# Mutations of a nanobody against a Bacteroides tetratricopeptide repeat protein

The target was a tetratricopeptide repeat protein from Bacteroides, possibly a single domain of it: MRVRHTKLLSLLFSLTTILLHAGEIPTDTLLAHFYNRAANLMEEGHYDEAQRSFDSAFATRNVKHSFMYPILLNEQATLLVYVGKTEEAFAMKKKCAPLPAADK

The starting binder was this nanobody, numbered sequentially rather than by an antibody scheme: QVQLVESGGGSVQPGGSLRLSCVVSGYTFTREASGWFRQVPGKGLEWVSGIYWSDGSTYYADSVKGRFTISQDNAKNTVYLQMNSLKPEDTAMYYCAAFGSTVSSPISKLYWGKGTQVTVSS

This is the structural model for those sequences.
Amino acid sequence: MRVRHTKLLSLLFSLTTILLHAGEIPTDTLLAHFYNRAANLMEEGHYDEAQRSFDSAFATRNVKHSFMYPILLNEQATLLVYVGKTEEAFAMKKKCAPLPAADK
Amino acid sequence: QVQLVESGGGSVQPGGSLRLSCVVSGYTFTREASGWFRQVPGKGLEWVSGIYWSDGSTYYADSVKGRFTISQDNAKNTVYLQMNSLKPEDTAMYYCAAFGSTVSSPISKLYWGKGTQVTVSS
């Protein structure tokens, strides 16, 4: 048995253990991964790759119920402006609702 | 770069209280939102609480609402989680998260701390 390899996987892995157990990954963690990747790609000027990472975020189950959803909409709109799709960006900004009032 | 450092974890009996702190350090970090997540070993991360910097709005998972309070101290770049009426089910590694930007990374991103352990047992 490779106990050291197993422990190394555990130690390396708040992120990778999360990815390996996709059915147990909280939606917010997965959205954060796709969002941070998109943001890095935008900073590097790789707009097509950034858009694909946003597409992955929006395809995630229950995305609209996430704390991250308004952030995703706003930053997707920013990418659309960067690539000259200003009307689409404006329409997406109009979809931004305030965060859900979870503090009742 | 941007570093989040949690503190205040420990062991308490059921019904006890703990206050977690999360200090954000780094060059010029402009915070937009902060939050807390938790993880029991072998389980996925669970979102616990969040706060938006712009309007101070607070948000809580149903499992902690009424027992936990998130707050912030802008002068100290610190976010707190006051945990009252602790239950054994609250035993987990607690991670601070912050959403924000720096001069060198101007598009806001989510950053994570290394976590602080909270153990609630008799």

All structures were predicted, and every statement about binding was computed from their interfaces rather than measured.

## CDR2 and CDR3

The first variant, with threonine in place of the binder's Tyr59 and isoleucine in place of Ser105, was predicted to bind more weakly than the starting design. Tyr59 had rested on the target's Pro100, Ala101 and Ala102, while Ser105 only grazed its Glu43. The variant could not be docked reliably, perhaps partly because threonine offers less surface than an aromatic ring.

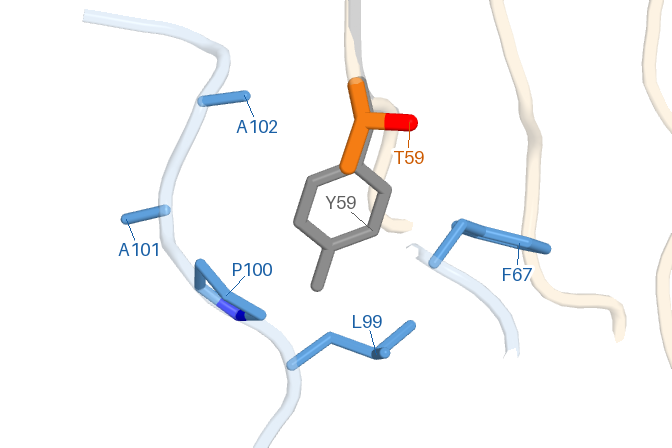
Threonine in place of Tyr59, overlaid on the earlier pose near target Pro100, Ala101 and Ala102, with the old side chain gray, the new one orange and the target's residues blue. These views use one predicted model apiece and draw its polar contacts as dashes; the description keeps to bonds found in a majority of the models.

Tryptophan in place of Tyr52, isoleucine in place of Tyr59 and phenylalanine in place of Ser108 also weakened predicted binding. Tyr52 had lightly touched the target's Leu99, and Ser108 had formed a backbone hydrogen bond with its Tyr35. No dependable pose emerged to show which mutation was responsible.

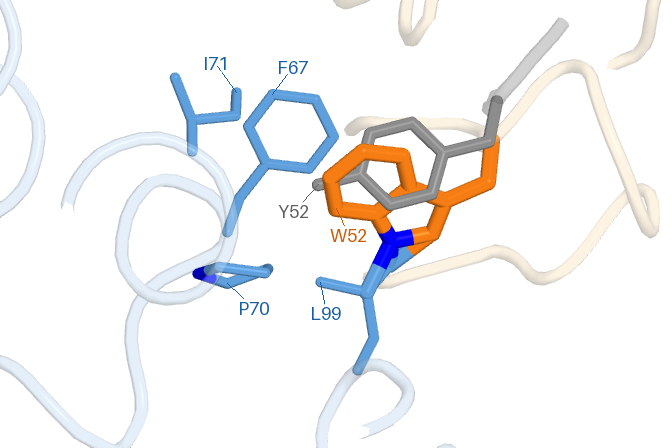
Tryptophan in place of Tyr52, with target Phe67, Pro70, Ile71 and Leu99.

With phenylalanine in place of Tyr59, lysine in place of Ile107 and methionine in place of Ser108, the nanobody was again predicted to bind more weakly. Ile107 had lain against the target's Ala39, Met42 and Glu43. A charged side chain may suit that partly nonpolar patch poorly, although the new pose was too uncertain to tell.

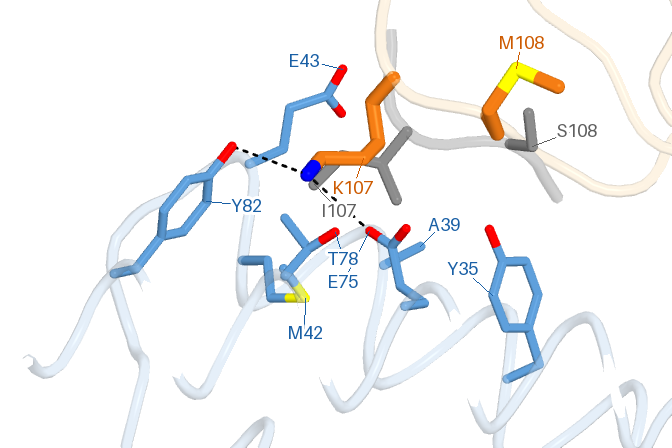
Lysine in place of Ile107 and methionine in place of Ser108, near target Tyr35, Ala39, Met42 and Glu43.

A variant with tyrosine in place of Ile51, glutamate in place of Trp53 and isoleucine in place of Leu110 was predicted to bind more tightly, and became the best design so far. The pose shifted. Ile110 kept the backbone hydrogen bond to the target's Asn36 and added packing against its Ala32 and Met68, suggesting that the branched side chain fitted better. Positions 51 and 53 had no stable contacts before or after, but an indirect contribution could not be excluded.

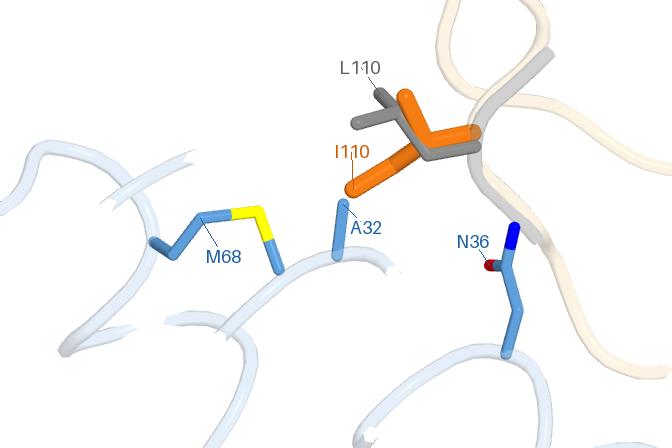
Isoleucine in place of Leu110, with target Ala32, Asn36 and Met68.

Adding phenylalanine in place of Tyr59 and leucine in place of Ser108 tightened predicted binding further, and both were carried forward. As the pose shifted again, the ring at 59 moved from the target's Leu99, where it had most recently lain, to its Phe67. Leu108 retained the backbone bond to target Tyr35 and packed against target Glu75. The binder's Trp47 gained contact with target Asp28, and its Tyr52 with target Pro70 and Ile71, which may have outweighed packing lost by the binder's Phe37, Phe99 and Lys109.

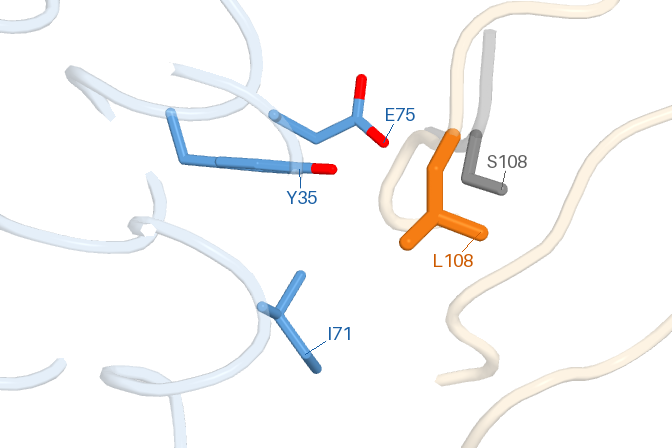
Leucine in place of Ser108, with the old binder overlaid on the new pose beside target Tyr35, Ile71 and Glu75.

## The surface around target Phe67 and Ile71

Isoleucine in place of Thr58 and leucine in place of Phe99 gave a variant predicted to bind far more weakly than the best design so far. Position 58 made no lasting contact in either form. The binder's Phe99 had covered the target's Phe67, Met68 and Ile71, whereas leucine, in a shifted pose, reached only Tyr35 and Ile71. The binder's Tyr52 also lost target Pro70. Leucine was probably a poorer match for this broad hydrophobic patch.

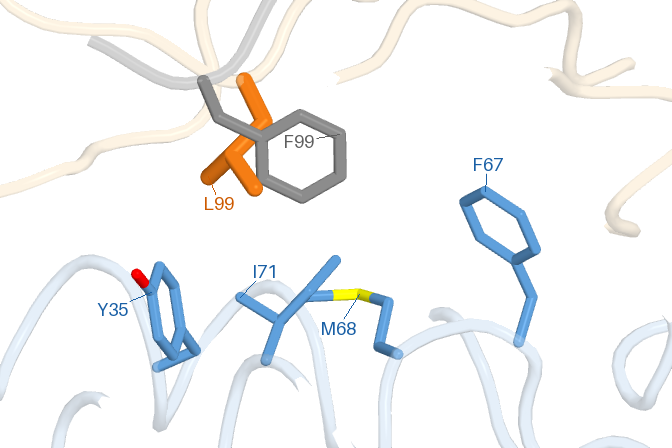
Leucine in place of Phe99, with target Tyr35, Phe67, Met68 and Ile71.

Predicted binding also fell sharply with tyrosine in place of Gly50 and arginine in place of Tyr52. Tyr52 had hydrogen-bonded to the backbone of the target's Phe67 and packed against its Phe67, Pro70, Ile71 and Leu99, while Gly50 just brushed Phe67. No reliable pose was found, plausibly because the mutations brought both bulk and charge to a nonpolar site.

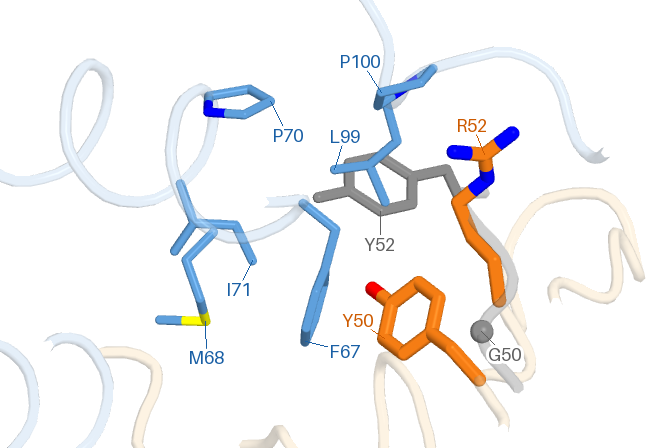
Arginine in place of Tyr52 and tyrosine in place of Gly50, near target Phe67, Pro70, Ile71 and Leu99.

The next variant had isoleucine in place of Glu32, tyrosine in place of Phe59 and serine in place of Leu108. It was predicted to bind far more tightly and became the best design so far. Glu32 had lacked a stable partner, but Ile32 packed against the target's Ala102, a natural nonpolar pairing. The restored Tyr59 stayed on target Phe67, and the restored Ser108 made backbone hydrogen bonds with target Tyr35 and Glu75. The binder's Ala33 and Ile107 gained target Phe67 and Glu75 respectively, although its Tyr52 lost target Leu99 and its Ser105 lost a hydrogen bond to target Glu43. No single mutation could be credited.

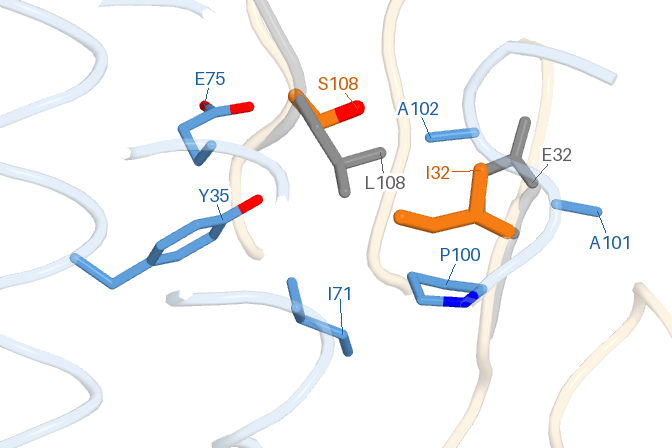
Serine in place of Leu108 and isoleucine in place of Glu32, with target Tyr35, Glu75 and Ala102.

## CDR3 along the target helices

Lysine in place of Ser54, leucine in place of Ile107 and phenylalanine in place of Ile110 made predicted binding much weaker. Ser54 had only skimmed the target's Pro100 and Ala101. Ile107, by contrast, had contacted its Ala39, Met42, Glu43, Glu75 and Tyr82, and Ile110 its Ala32, Tyr35 and Asn36. Both replacements in CDR3 were hydrophobic, so shape may have mattered, but no trustworthy pose was available to confirm this.

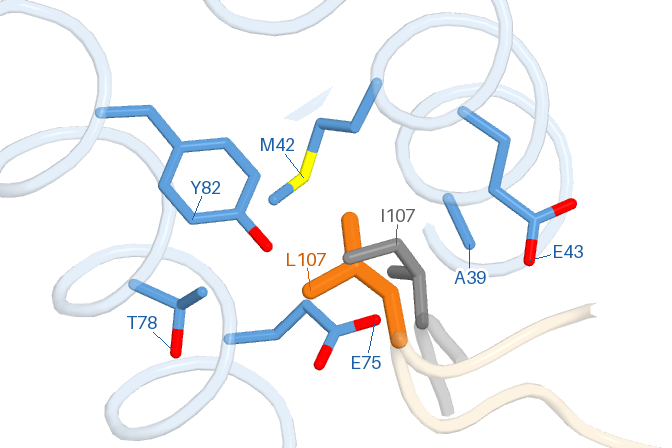
Leucine in place of Ile107, overlaid on the earlier pose near target Ala39, Met42, Glu43 and Tyr82.

A variant carrying leucine in place of Ser54, aspartate in place of Ser105 and alanine in place of Ser108 was likewise predicted to bind far more weakly. Its placement was uncertain. Aspartate may have been repelled by the nearby target Glu43, whereas alanine could in principle have kept the backbone bonds of Ser108.

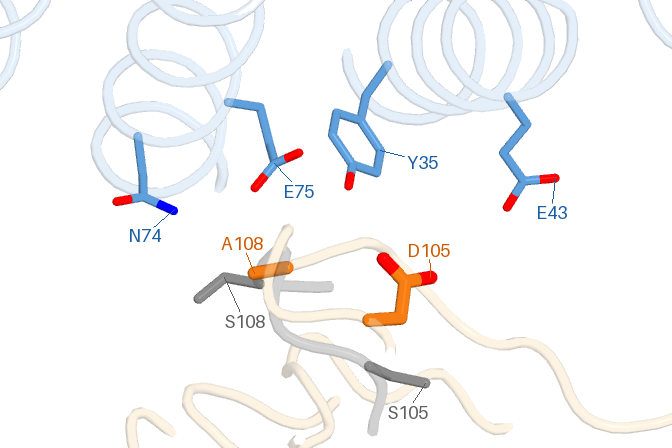
Alanine in place of Ser108 and aspartate in place of Ser105, with target Tyr35, Glu43 and Glu75.

## CDR1 and its neighboring loops

Valine in place of Ala33 and histidine in place of Tyr51 caused a large drop in predicted binding. Ala33 had packed on the target's Phe67 and Tyr51 had grazed it, but neither replacement held a contact. In the shifted pose, the binder's Phe99 traded target Phe67 for Tyr35, its Tyr52 left target Ile71, and its Trp47 lost a backbone bond to target Asp28. The binder's Lys109 regained packing on target Asn40, apparently too little to compensate.

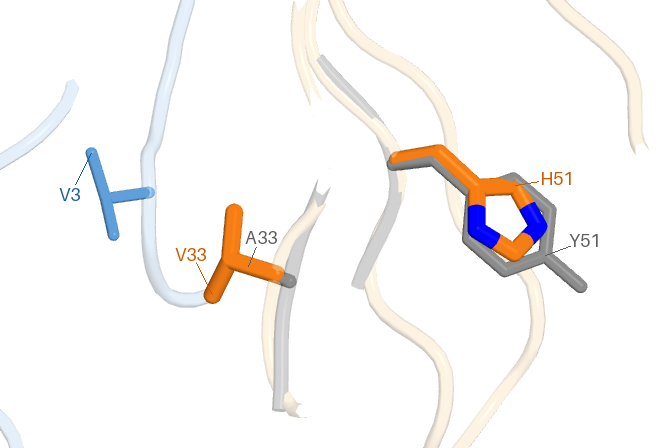
Valine in place of Ala33 and histidine in place of Tyr51, with the old binder overlaid on the new pose and target Val3 drawn.

With threonine in place of Ser34, isoleucine in place of Tyr59 and proline in place of Phe99, the binder was predicted to bind much more weakly. Position 34 remained marginal, but Ile59 scarcely reached the target's Phe67, and Pro99 met only its Tyr35 and Ile71. The binder's Ser108 added a hydrogen bond to target Tyr35, while its Ile107 lost target Glu75 and the backbone bond to target Glu43. Removing two rings from around Phe67 was a likely cause.

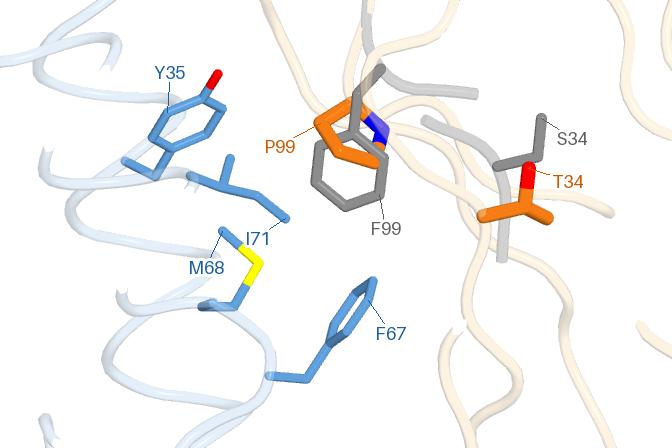
Proline in place of Phe99 and threonine in place of Ser34, with target Tyr35, Phe67, Met68 and Ile71.

Far weaker binding was also predicted for tryptophan in place of Tyr51, arginine in place of Phe99 and valine in place of Ile107. The complex could not be modelled with confidence. Arginine would have put a charge against the target's Phe67, Met68 and Ile71, and valine may have been too short to span the contacts of Ile107.

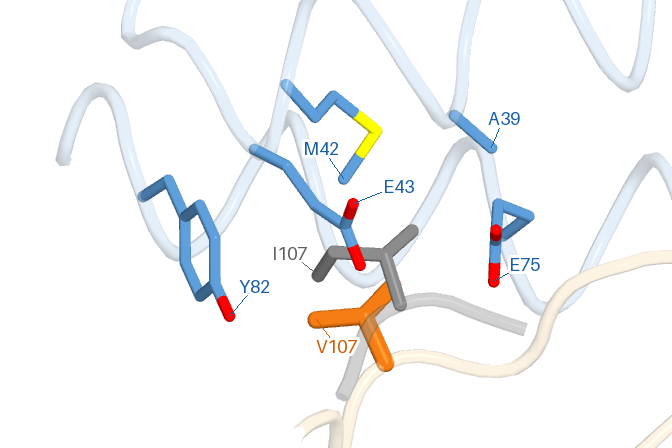
Valine in place of Ile107, overlaid on the earlier pose near target Ala39, Met42, Glu75 and Tyr82.

## The CDR2 loop and the CDR3 anchors

Phenylalanine in place of Asp55, phenylalanine in place of Tyr59 and glutamate in place of Ser105 greatly weakened predicted binding. The nanobody adopted a different pose, with Phe55, at a previously uninvolved position, on the target's Pro70, Asn74 and Cys96. Phe59 left target Phe67 for Pro70 and Cys96, and Glu105 had no stable partner. Since Phe59 had appeared in an earlier improvement, the other mutations, or their combination with it, seemed the likelier cause.

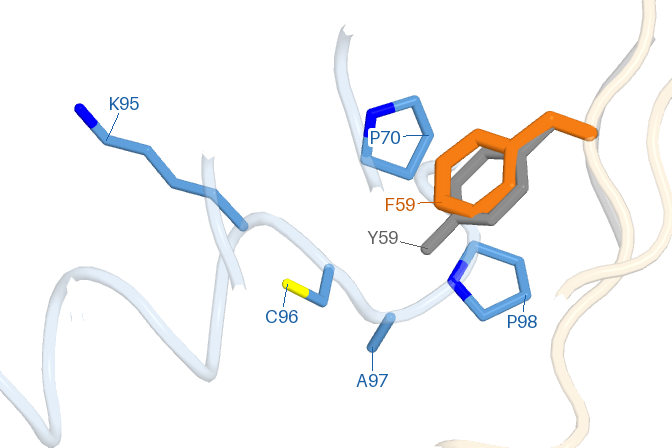
Phenylalanine in place of Tyr59, with the old binder overlaid on the new pose near target Pro70 and Cys96.

A variant with isoleucine in place of Tyr51, aspartate in place of Ser54 and leucine in place of Ile110 was predicted to bind far more weakly, and yielded no reliable pose. It undid two mutations from the first improvement, which was consistent with their being useful, but the added charge at 54 confounded the comparison.

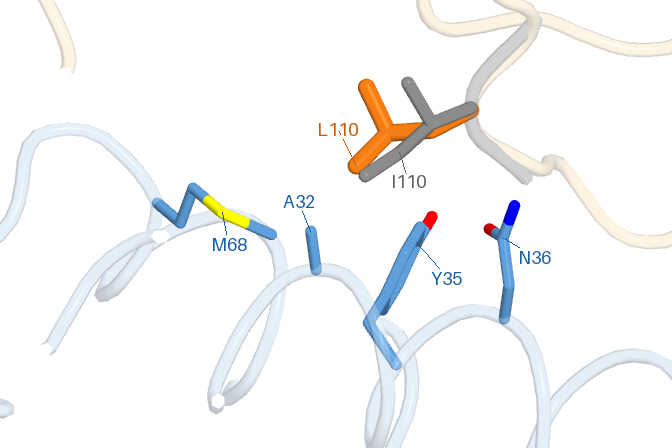
Leucine in place of Ile110, overlaid on the earlier pose near target Ala32, Tyr35 and Asn36.

Serine in place of Tyr52 and tyrosine in place of Ser54 sharply reduced predicted binding. Tyr52 had bonded to the backbone of the target's Phe67 and packed against its Phe67, Ile71 and Pro100. Neither new residue held a contact in the shifted pose, and the binder's Trp47 lost its backbone bond to target Asp28. A ring at 54 evidently did not substitute for the one at 52.

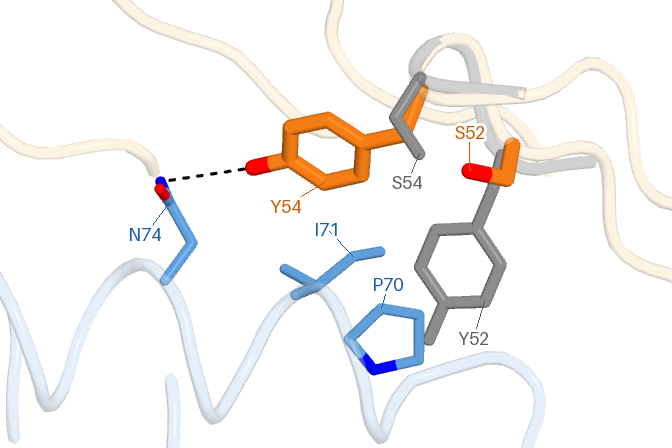
Serine in place of Tyr52 and tyrosine in place of Ser54, with the old binder overlaid on the new pose near target Pro70, Ile71 and Asn74.

Valine in place of Ser34, tryptophan in place of Phe99 and tyrosine in place of Ser108 produced a variant predicted to bind much more weakly. Val34 remained peripheral, and Trp99 kept all the partners of Phe99 while adding the target's Tyr35. Tyr108, however, replaced the backbone bond to target Glu75 with packing, and the binder's Ile107 lost both Glu75 and its bond to target Glu43. Despite new contacts from the binder's Leu45 and Ser105, the bulkier rings may have unseated CDR3.

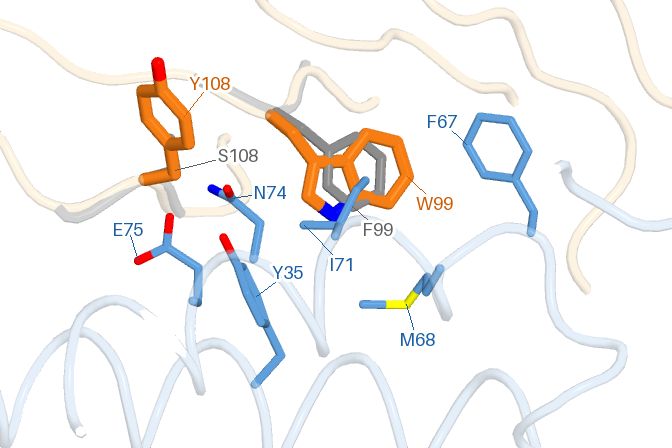
Tryptophan in place of Phe99 and tyrosine in place of Ser108, with the old binder overlaid on the new pose near target Tyr35, Phe67, Ile71 and Glu75.

## The interface as a whole

The best design overall differed from the start by Ile32, Tyr51, Glu53 and Ile110. It had a confidently modelled interface and was predicted to bind far more tightly than the starting nanobody.

Its sequence was: QVQLVESGGGSVQPGGSLRLSCVVSGYTFTRIASGWFRQVPGKGLEWVSGYYESDGSTYYADSVKGRFTISQDNAKNTVYLQMNSLKPEDTAMYYCAAFGSTVSSPISKIYWGKGTQVTVSS

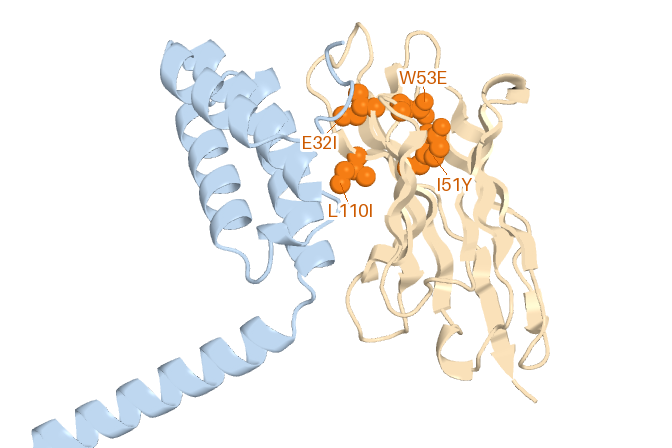
The whole final complex, with the target pale blue, the binder pale orange and the side chains that differ from the start as orange spheres.

The predictions favored aromatic residues around the target's Phe67 and Ile71: tyrosine at binder position 52, tyrosine or phenylalanine at 59, and phenylalanine at 99, with a small alanine at 33. Nonpolar Ile32 reached target Ala102, and the framework residues Leu45 and Trp47 made backbone bonds with target Thr29 and Asp28. In CDR3, isoleucines at 107 and 110 packed along the helices, and these two and Ser108 formed backbone hydrogen bonds. The binder's Lys109 supplied a hydrogen bond to target Asn40 and a salt bridge to target Glu43.

Because mutations always came in groups, the warnings remained inferences. The predictions disfavored replacing binder Tyr52, Phe99 or Ile107, even with similar residues, as well as removing the ring at 59, enlarging Ser54, placing a ring at 108 or putting an acid at 105.